Q: The target is cytidylate kinase from Eubacteriales: MRVGFFTERSYIYMIITIARKCGCDADTIGRAVAEKYHLHFMDREAIAAGAKEAGCYDEYEEFYSERPVNSLLYSIVMETEEDNVLHDTPARALTFIDRLPLEDGCEGYVIQGRCANFAFQGRDDVVSVFLTANDAFCVDTVADTHGVSARKAKTVVRETNDNRKTYHKYYTGQEWGQAENYDLCLNVAKLGVDGVIAMIDSFIQNRK

The starting minibinder is: MTKEEQVRAIIEENLRRTDDRVEKKILRVLRRQLPDEEEAREGVALFKKRKGRAPAAARIYEVFKQFLAIYQQ

Predicted starting complex, target first:
């Protein structure tokens, strides 16, 4: 494996990780970010497909497949958190992404979900983003995009966010959406797609 | 004996025999939240990957295999 500086290219390899509350229009935002920075968008399906191609899907199938974490295993992980025996899965399961071949003109990845902020933490070539909005906005967005009642949309938002919170805590020991664990936490209700992109661009231009 | 009674017996026996702090923590969770067959299967999968990292993980892996064997009789 090569370590050190890459100076031969006109463009610098970059990863943008996107975590999000349900109802933040994250797919639209993630694709727009990927287009702006010439990145390959890696949603849940693409991550799973890449892991299968790399031969590591079966080893971390539970992680890739969104299987709900059962309460027993969650309790075991929380009881043994200080012993740090269970939190290496995101880094191990996502390292294949750095080894994927890039097409001409593609400068890296947008990675949606899968604890990617934790998996890639501490790297200078990574920007981690958490997309948030007030609950009413999220419910309205889900109701519109899924064609369901506001009551059904509220249940979807709550259950999805609870599952993401449990999943993140289980695999990382960190609180999902806690501001300290991301480079940017962005209110999509106030910013919109273009505003989110502008904030990411400003962060990249101003970070030291 | 019921399958649940057999699983409880295994947990209590391992609690009496171990002096490992991490193993005790896990066994106390298992006593409080007695695993069913699906949870036993998932515990086998989780600890199979970790059995080479710590003695407690290896021992708990064997405990979960015993649970799964009971449920699959």
């Amino acid at each position: 494996m090569r370590v050190g500086f890459f100076t031969e290219r006109s463009y610098i390899y970059m990863i943008i990780t996107i975590a999000r509350k349900c109802g933040c229009d994250a797919d639209t935002i993630g694709r727009a970010v990927a287009e702006k920075y010439h990145l390959h968008f890696m949603d849940r399906e693409a991550i799973a497909a890449g892991a299968k191609e790399a031969g590591c899907y079966d080893e971390y199938e539970e992680f890739y497949s969104e299987r709900p974490v059962n309460s027993l295993l969650y309790s075991i992980v929380m009881e043994t958190e200080e012993d740090n025996v269970l939190h290496d899965t995101p880094a191990r399961a996502l390292t294949f992404i750095d080894r994927l071949p890039l097409e001409d003109g593609c400068e890296g990845y947008v990675i949606q979900g899968r604890c990617a902020n934790f998996a890639f933490q501490g790297r200078d070539d990574v920007v981690s983003v958490f997309l948030t909005a007030n609950d009413a906005f999220c419910v309205d967005t889900v109701a519109d995009t899924h064609g369901v009642s506001a009551r059904k949309a509220k249940t979807v938002v709550r259950e999805t966010n609870d599952n993401r919170k449990t999943y993140h805590k289980y695999y990382t020991g960190q609180e999902w959406g806690q501001a300290e664990n991301y480079d940017l936490c962005l209110n999509v209700a106030k910013l919109g797609v273009d505003g989110v992109i502008a904030m990411i661009d400003s962060f990249i231009q101003n970070r030291k | 004996m019921t399958k649940e009674e057999q699983v409880r017996a295994i947990i209590e026996e391992n609690l009496r025999r171990t002096d490992d702090r991490v193993e005790k923590k896990i066994l106390r969770v298992l006593r409080r939240q007695l695993p069913d067959e699906e949870e036993a299967r998932e515990g086998v999968a989780l600890f199979k990957k970790r059995k080479g990292r710590a003695p407690a993980a290896a021992r708990i892996y064997e405990v979960f295999k015993q649970f799964l064997a009971i449920y699959q009789q």

A: All structures and effects on binding here are predictions from modelled interfaces, not measurements.

Q: With the starting design as the template, what does p.Glu39Met in the binder's helix 3 do?

A: It makes a poorer predicted binder, so Glu39 stays. The glutamate rests against target Leu72, but the methionine variant cannot be placed reliably, leaving no new contacts to explain the loss. The position may prefer a polar side chain.

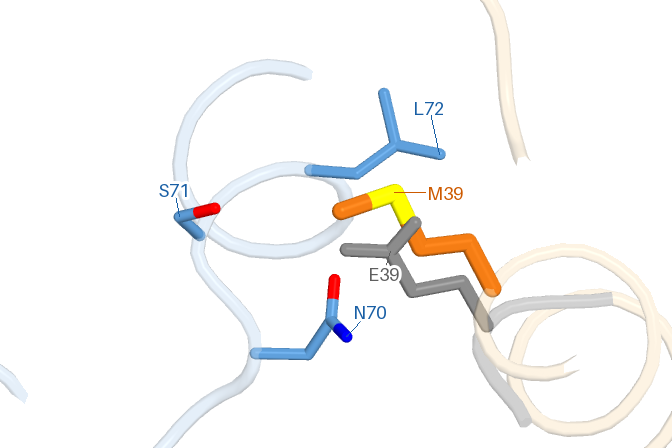
Binder mutation p.Glu39Met, with the old side chain gray, the new one orange, and target Asn70, Ser71 and Leu72 blue. Dashes in these pictures mark polar contacts in a single prediction; the description keeps to bonds found in a majority of the models.

Q: What about p.Lys49Arg, further along helix 3?

A: Predicted binding is about the same, and the template stands. Both side chains lie against target Glu59 and hydrogen-bond to its backbone. Arginine gives up lysine's salt bridge to target Glu62 and gains contact with target Tyr60, possibly an even trade.

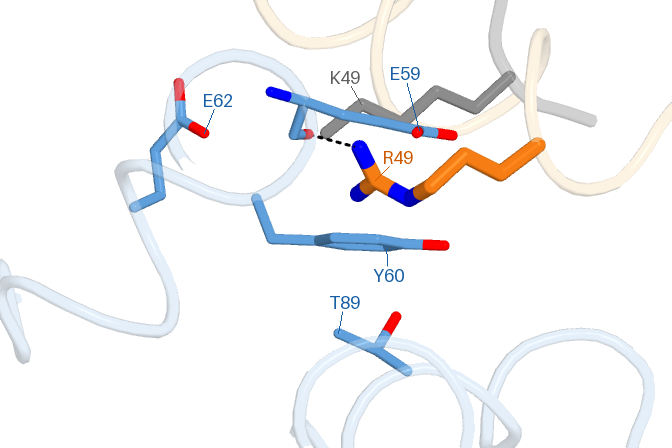
Mutation p.Lys49Arg with target Glu59, Tyr60, Glu62 and Thr89.

Q: How does p.Glu39Asp fare?

A: This variant is a better predicted binder and becomes the template. Aspartate keeps the charge and the contact with target Leu72, and adds a hydrogen bond to target Asn70. Binder Glu42 exchanges its own hydrogen bond to that asparagine for packing against target Asn70 and Leu73, while binder Lys25 gains a salt bridge to target Glu82. Being one carbon shorter may put the carboxylate at a better distance from the asparagine.

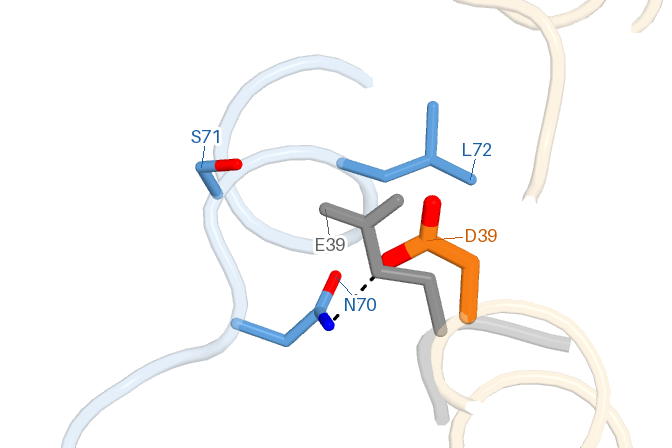
Mutation p.Glu39Asp with target Asn70, Ser71 and Leu72.

Q: And p.Lys49Arg on this new template?

A: It is neither a better nor a poorer predicted binder, so Lys49 remains. This time arginine retains the interactions with both target Glu59 and Glu62 while reaching target Tyr60. The extra contact apparently adds little.

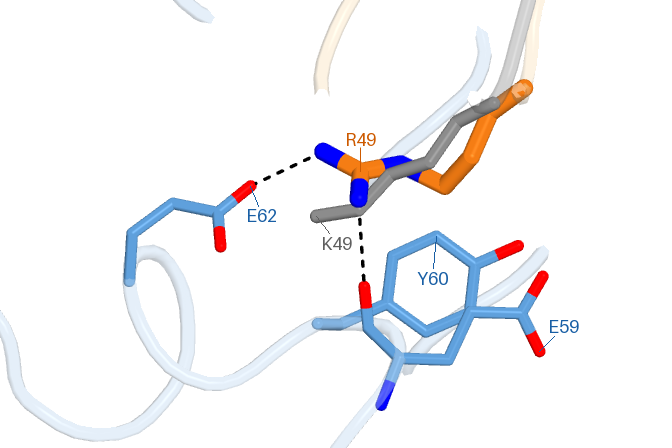
Mutation p.Lys49Arg beside target Glu59, Tyr60 and Glu62.

Q: What happens with p.Arg21Asp, a charge reversal in helix 2?

A: The prediction hardly moves, and the template keeps Arg21. Arginine forms a salt bridge with target Asp83, whereas aspartate has no lasting contact with the target. That ion pair seems dispensable, perhaps because water competes well for both charges.

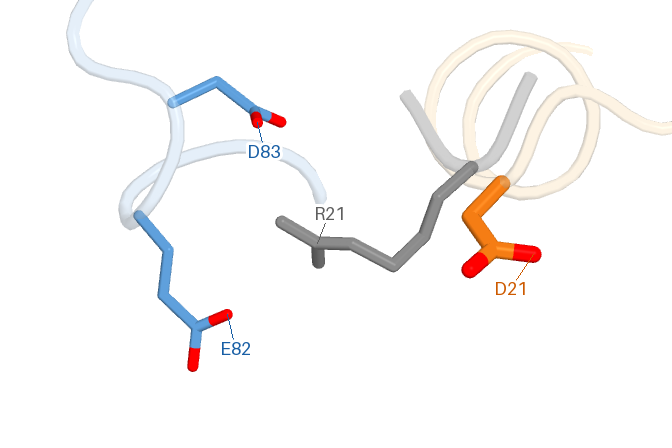
Mutation p.Arg21Asp with target Glu82 and Asp83.

Q: What does p.Val29Leu do in the same helix?

A: The result is a poorer predicted binder, and Val29 stays. Valine nestles against target Ser75, Ile76 and Glu79. Leucine reaches target Leu72 as well, and binder Lys49 picks up target Tyr60. However, binder Pro35 and Phe64 lose touch with target Leu72, and binder Gln33 loses its hydrogen bond to target Ser75. The larger side chain probably crowds a space that valine already fills.

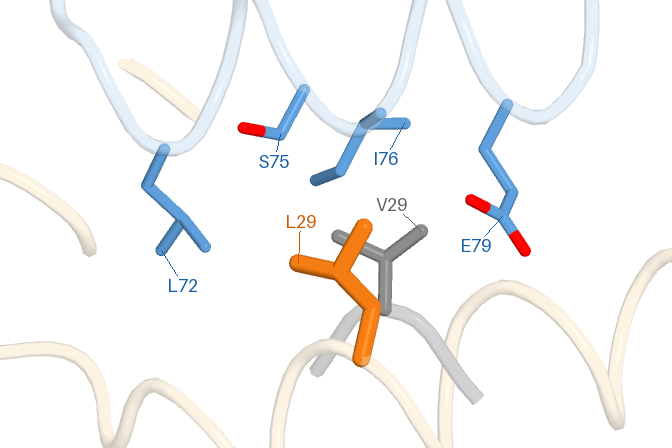
Mutation p.Val29Leu with target Leu72, Ser75, Ile76 and Glu79.

Q: How about removing a charge with p.Lys49Asn?

A: This is a comparable predicted binder and is not carried forward. Asparagine preserves the packing and backbone hydrogen bond with target Glu59, but not the salt bridge to target Glu62. Binder Phe47 and Phe64 also lose contact with target Ile76 and Leu72, respectively. A positive charge appears optional here.

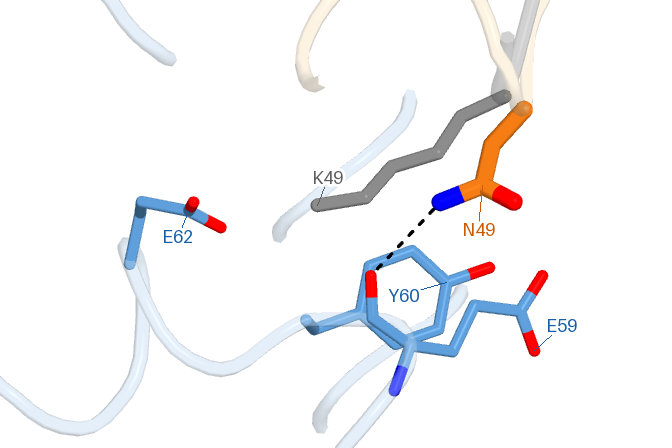
Mutation p.Lys49Asn with target Glu59, Tyr60 and Glu62.

Q: Next door in helix 3, what comes of p.Arg50Phe?

A: It gives a better predicted binder, and Phe50 joins Asp39 in the template. Arginine lies against target Leu86, with a salt bridge to target Asp88 and a hydrogen bond to target Thr89. Phenylalanine gives up both polar interactions and packs against target Leu86 and Asp88, while binder Lys49 gains contact with target Tyr60. A nonpolar ring plausibly covers the leucine in this target loop without the cost of stripping water from a charge.

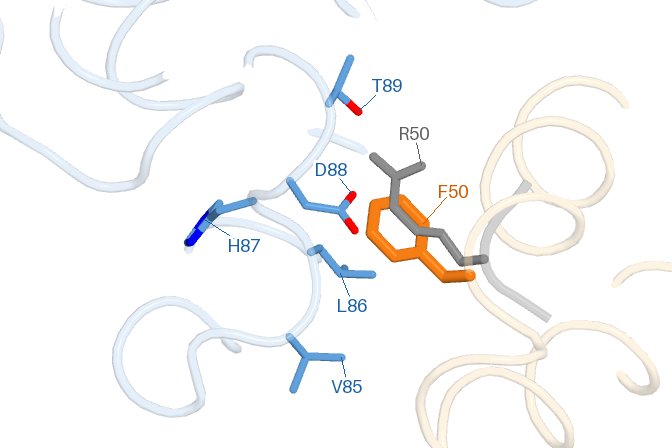
Mutation p.Arg50Phe with target Val85, Leu86, His87, Asp88 and Thr89.

Q: Back in helix 2, what is the effect of p.Lys25Asn?

A: The variant is a poorer predicted binder and is set aside. Lysine runs alongside target Glu79 and forms a salt bridge with target Asp83, while asparagine only grazes the glutamate. Binder Arg53 gains contact with target Val85, but binder Glu42 and Lys49 lose target Leu73 and Tyr60, respectively. This acidic stretch of the target likely suits lysine's length and charge, though the mutation does not separate the two.

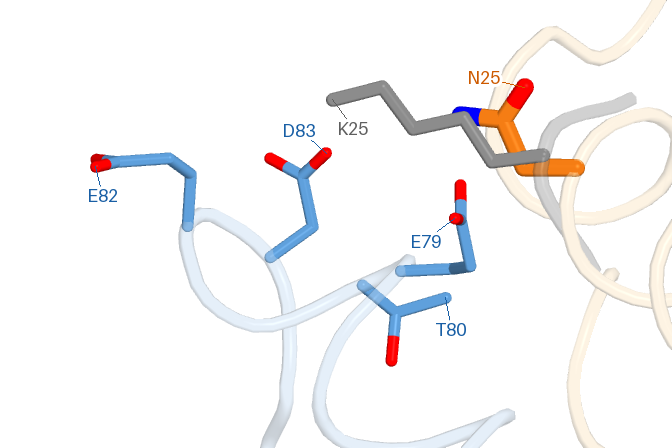
Mutation p.Lys25Asn with target Glu79, Thr80, Glu82 and Asp83.

Q: And p.Arg53Lys in helix 3?

A: Predicted binding stays level, so Arg53 is retained. Either residue forms a salt bridge with target Asp88. Lysine avoids arginine's close approach to the like-charged target Arg92 but also loses the packing there, and binder Lys49 gains a backbone hydrogen bond with that residue. These changes may offset one another.

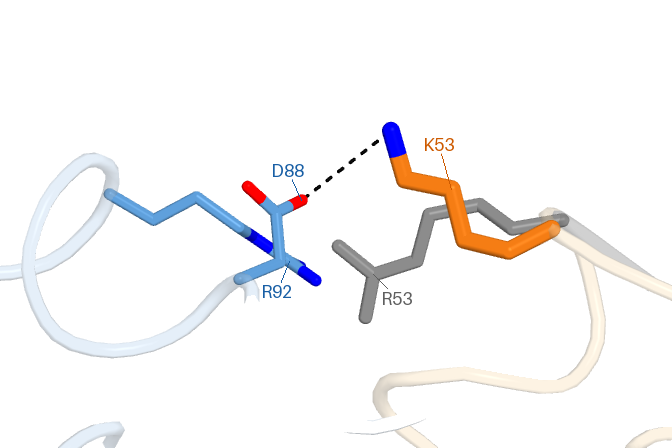
Mutation p.Arg53Lys beside target Asp88 and Arg92.

Q: What about p.Gln33Leu, in the loop after helix 2?

A: It yields a similar predicted binder, leaving the template as it is. Leucine maintains glutamine's contact with target Leu72 but cannot hydrogen-bond to target Ser75, which suggests that this bond alone is worth little.

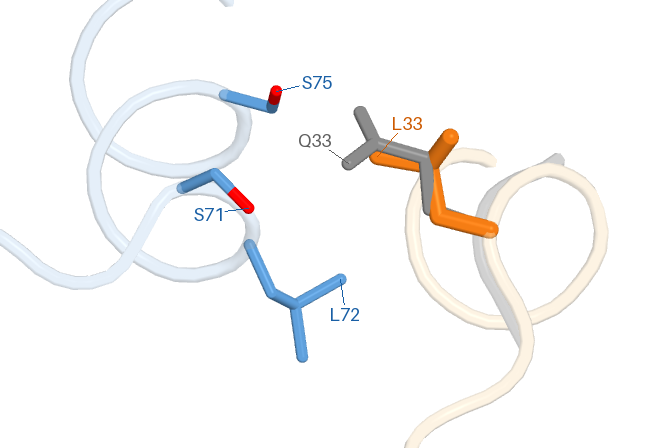
Mutation p.Gln33Leu with target Ser71, Leu72 and Ser75.

Q: How does p.Val22Leu in helix 2 compare?

A: There is no clear change in predicted binding, and Val22 stays. Valine contacts target Asp83, whereas leucine meets target Thr80, and binder Lys25 stops packing against target Glu79. The position seems able to accommodate either size.

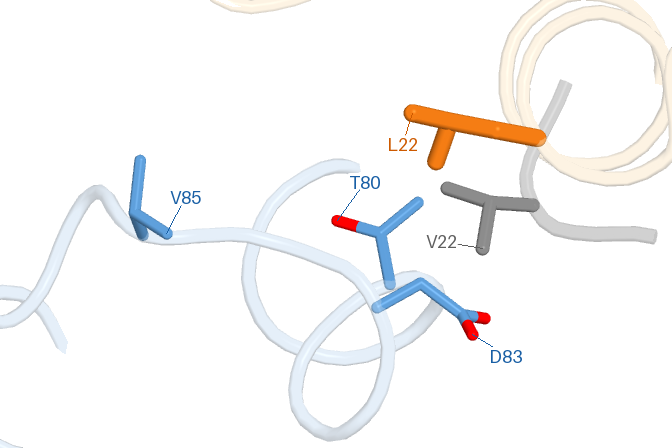
Mutation p.Val22Leu with target Thr80, Asp83 and Val85.

Q: What does the loop mutation p.Pro35Ala do?

A: As a predicted binder it is on a par with the template, which keeps Pro35. Proline sits against target Leu72 and alanine merely brushes it, while binder Glu42 loses contact with target Leu73. Neither contact looks essential.

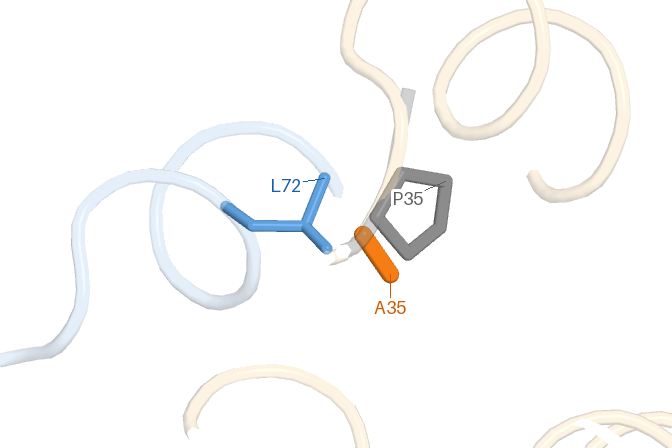
Mutation p.Pro35Ala beside target Leu72.

Q: And p.Ala57Leu, in helix 4?

A: A better predicted binder results, so Leu57 enters the template. Alanine has no consistent contact with the target. Leucine just reaches target Val85, and binder Lys25 gains packing against target Thr80. Extra nonpolar bulk near the valine may help, but such light contacts do not fully explain the gain.

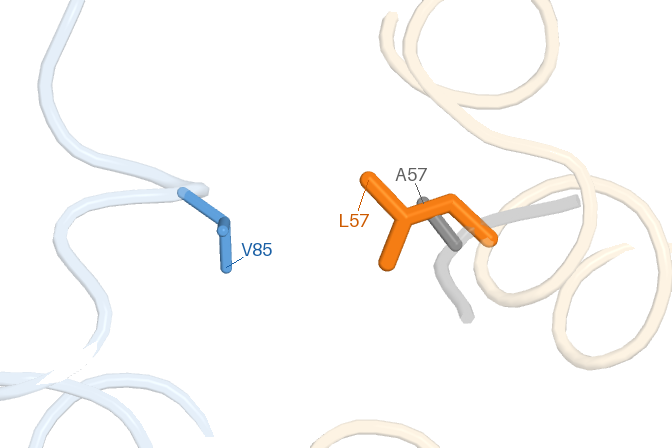
Mutation p.Ala57Leu with target Val85.

Q: What happens with p.Leu30Lys in helix 2?

A: This is a far poorer predicted binder, and Leu30 is kept. Leucine packs against target Leu72, while the lysine variant has no dependable modelled arrangement on the target. A likely cause is the cost of placing a charge among nonpolar side chains, which could disturb the interface or the binder's own fold.

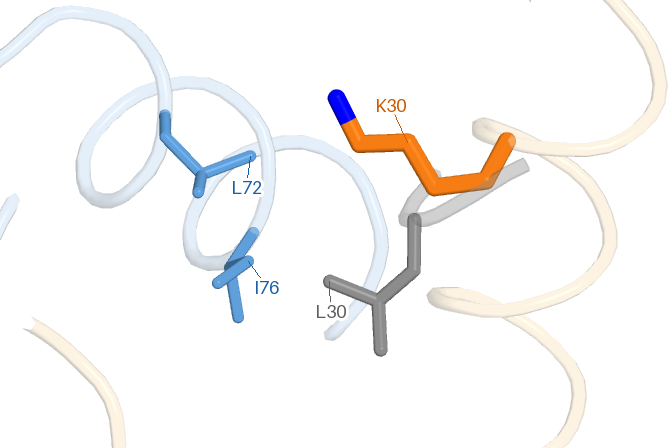
Mutation p.Leu30Lys with target Leu72 and Ile76.

Q: How does p.Gln33Phe fare in the loop?

A: Predicted binding is essentially unchanged, so Gln33 remains. The ring only skims target Leu72 and Ser75, replacing glutamine's packing and hydrogen bond. Together with the leucine variant, this points to a tolerant position.

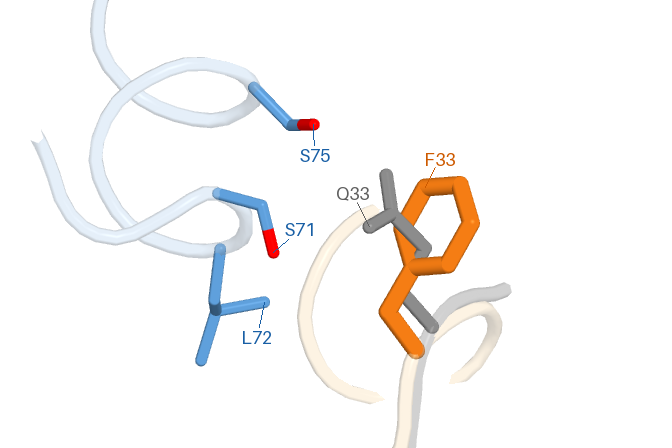
Mutation p.Gln33Phe with target Ser71, Leu72 and Ser75.

Q: Which design is best overall?

A: The variant carrying p.Glu39Asp/p.Arg50Phe/p.Ala57Leu is a far better predicted binder than the start, and its interface is modelled with confidence. Its sequence is: MTKEEQVRAIIEENLRRTDDRVEKKILRVLRRQLPDEEDAREGVALFKKFKGRAPALARIYEVFKQFLAIYQQ

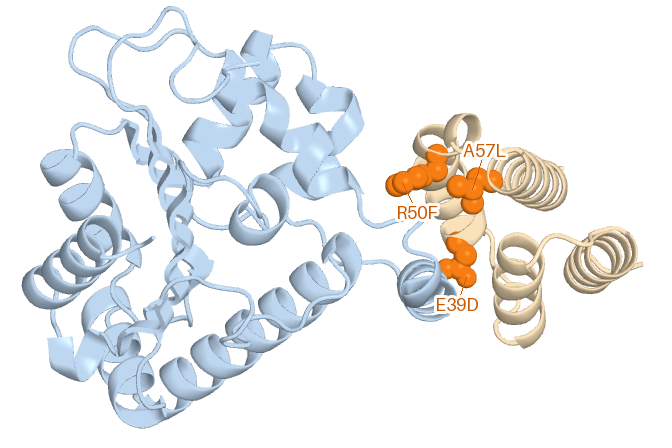
The whole final complex, with the target pale blue, the binder pale orange and the side chains that differ from the start as orange spheres.

Q: What does this target want from a binder?

A: The predictions favor nonpolar cover for Leu72, Leu73 and Ile76 on the target's helix. Binder Ile26, Val29, Leu30, Leu46, Phe47 and Phe64 supply it, although only positions 29 and 30 are tested by mutation. These favor a compact valine and a nonpolar leucine, respectively. Near target Val85 and Leu86, the predictions prefer hydrophobic side chains too: phenylalanine at binder position 50 and leucine at 57.

Around these patches, they favor a short acidic residue at binder position 39 to hydrogen-bond with target Asn70, and a long positive one at 25 facing target Glu79 and Asp83. Binder positions 21, 22, 33, 35, 49 and 53 tolerate the mutations tried, even some that remove a salt bridge or hydrogen bond. The changes to avoid in the binder, according to the predictions, are methionine at 39, extra bulk at 29, a short neutral residue at 25 and, above all, a charged side chain such as lysine at 30.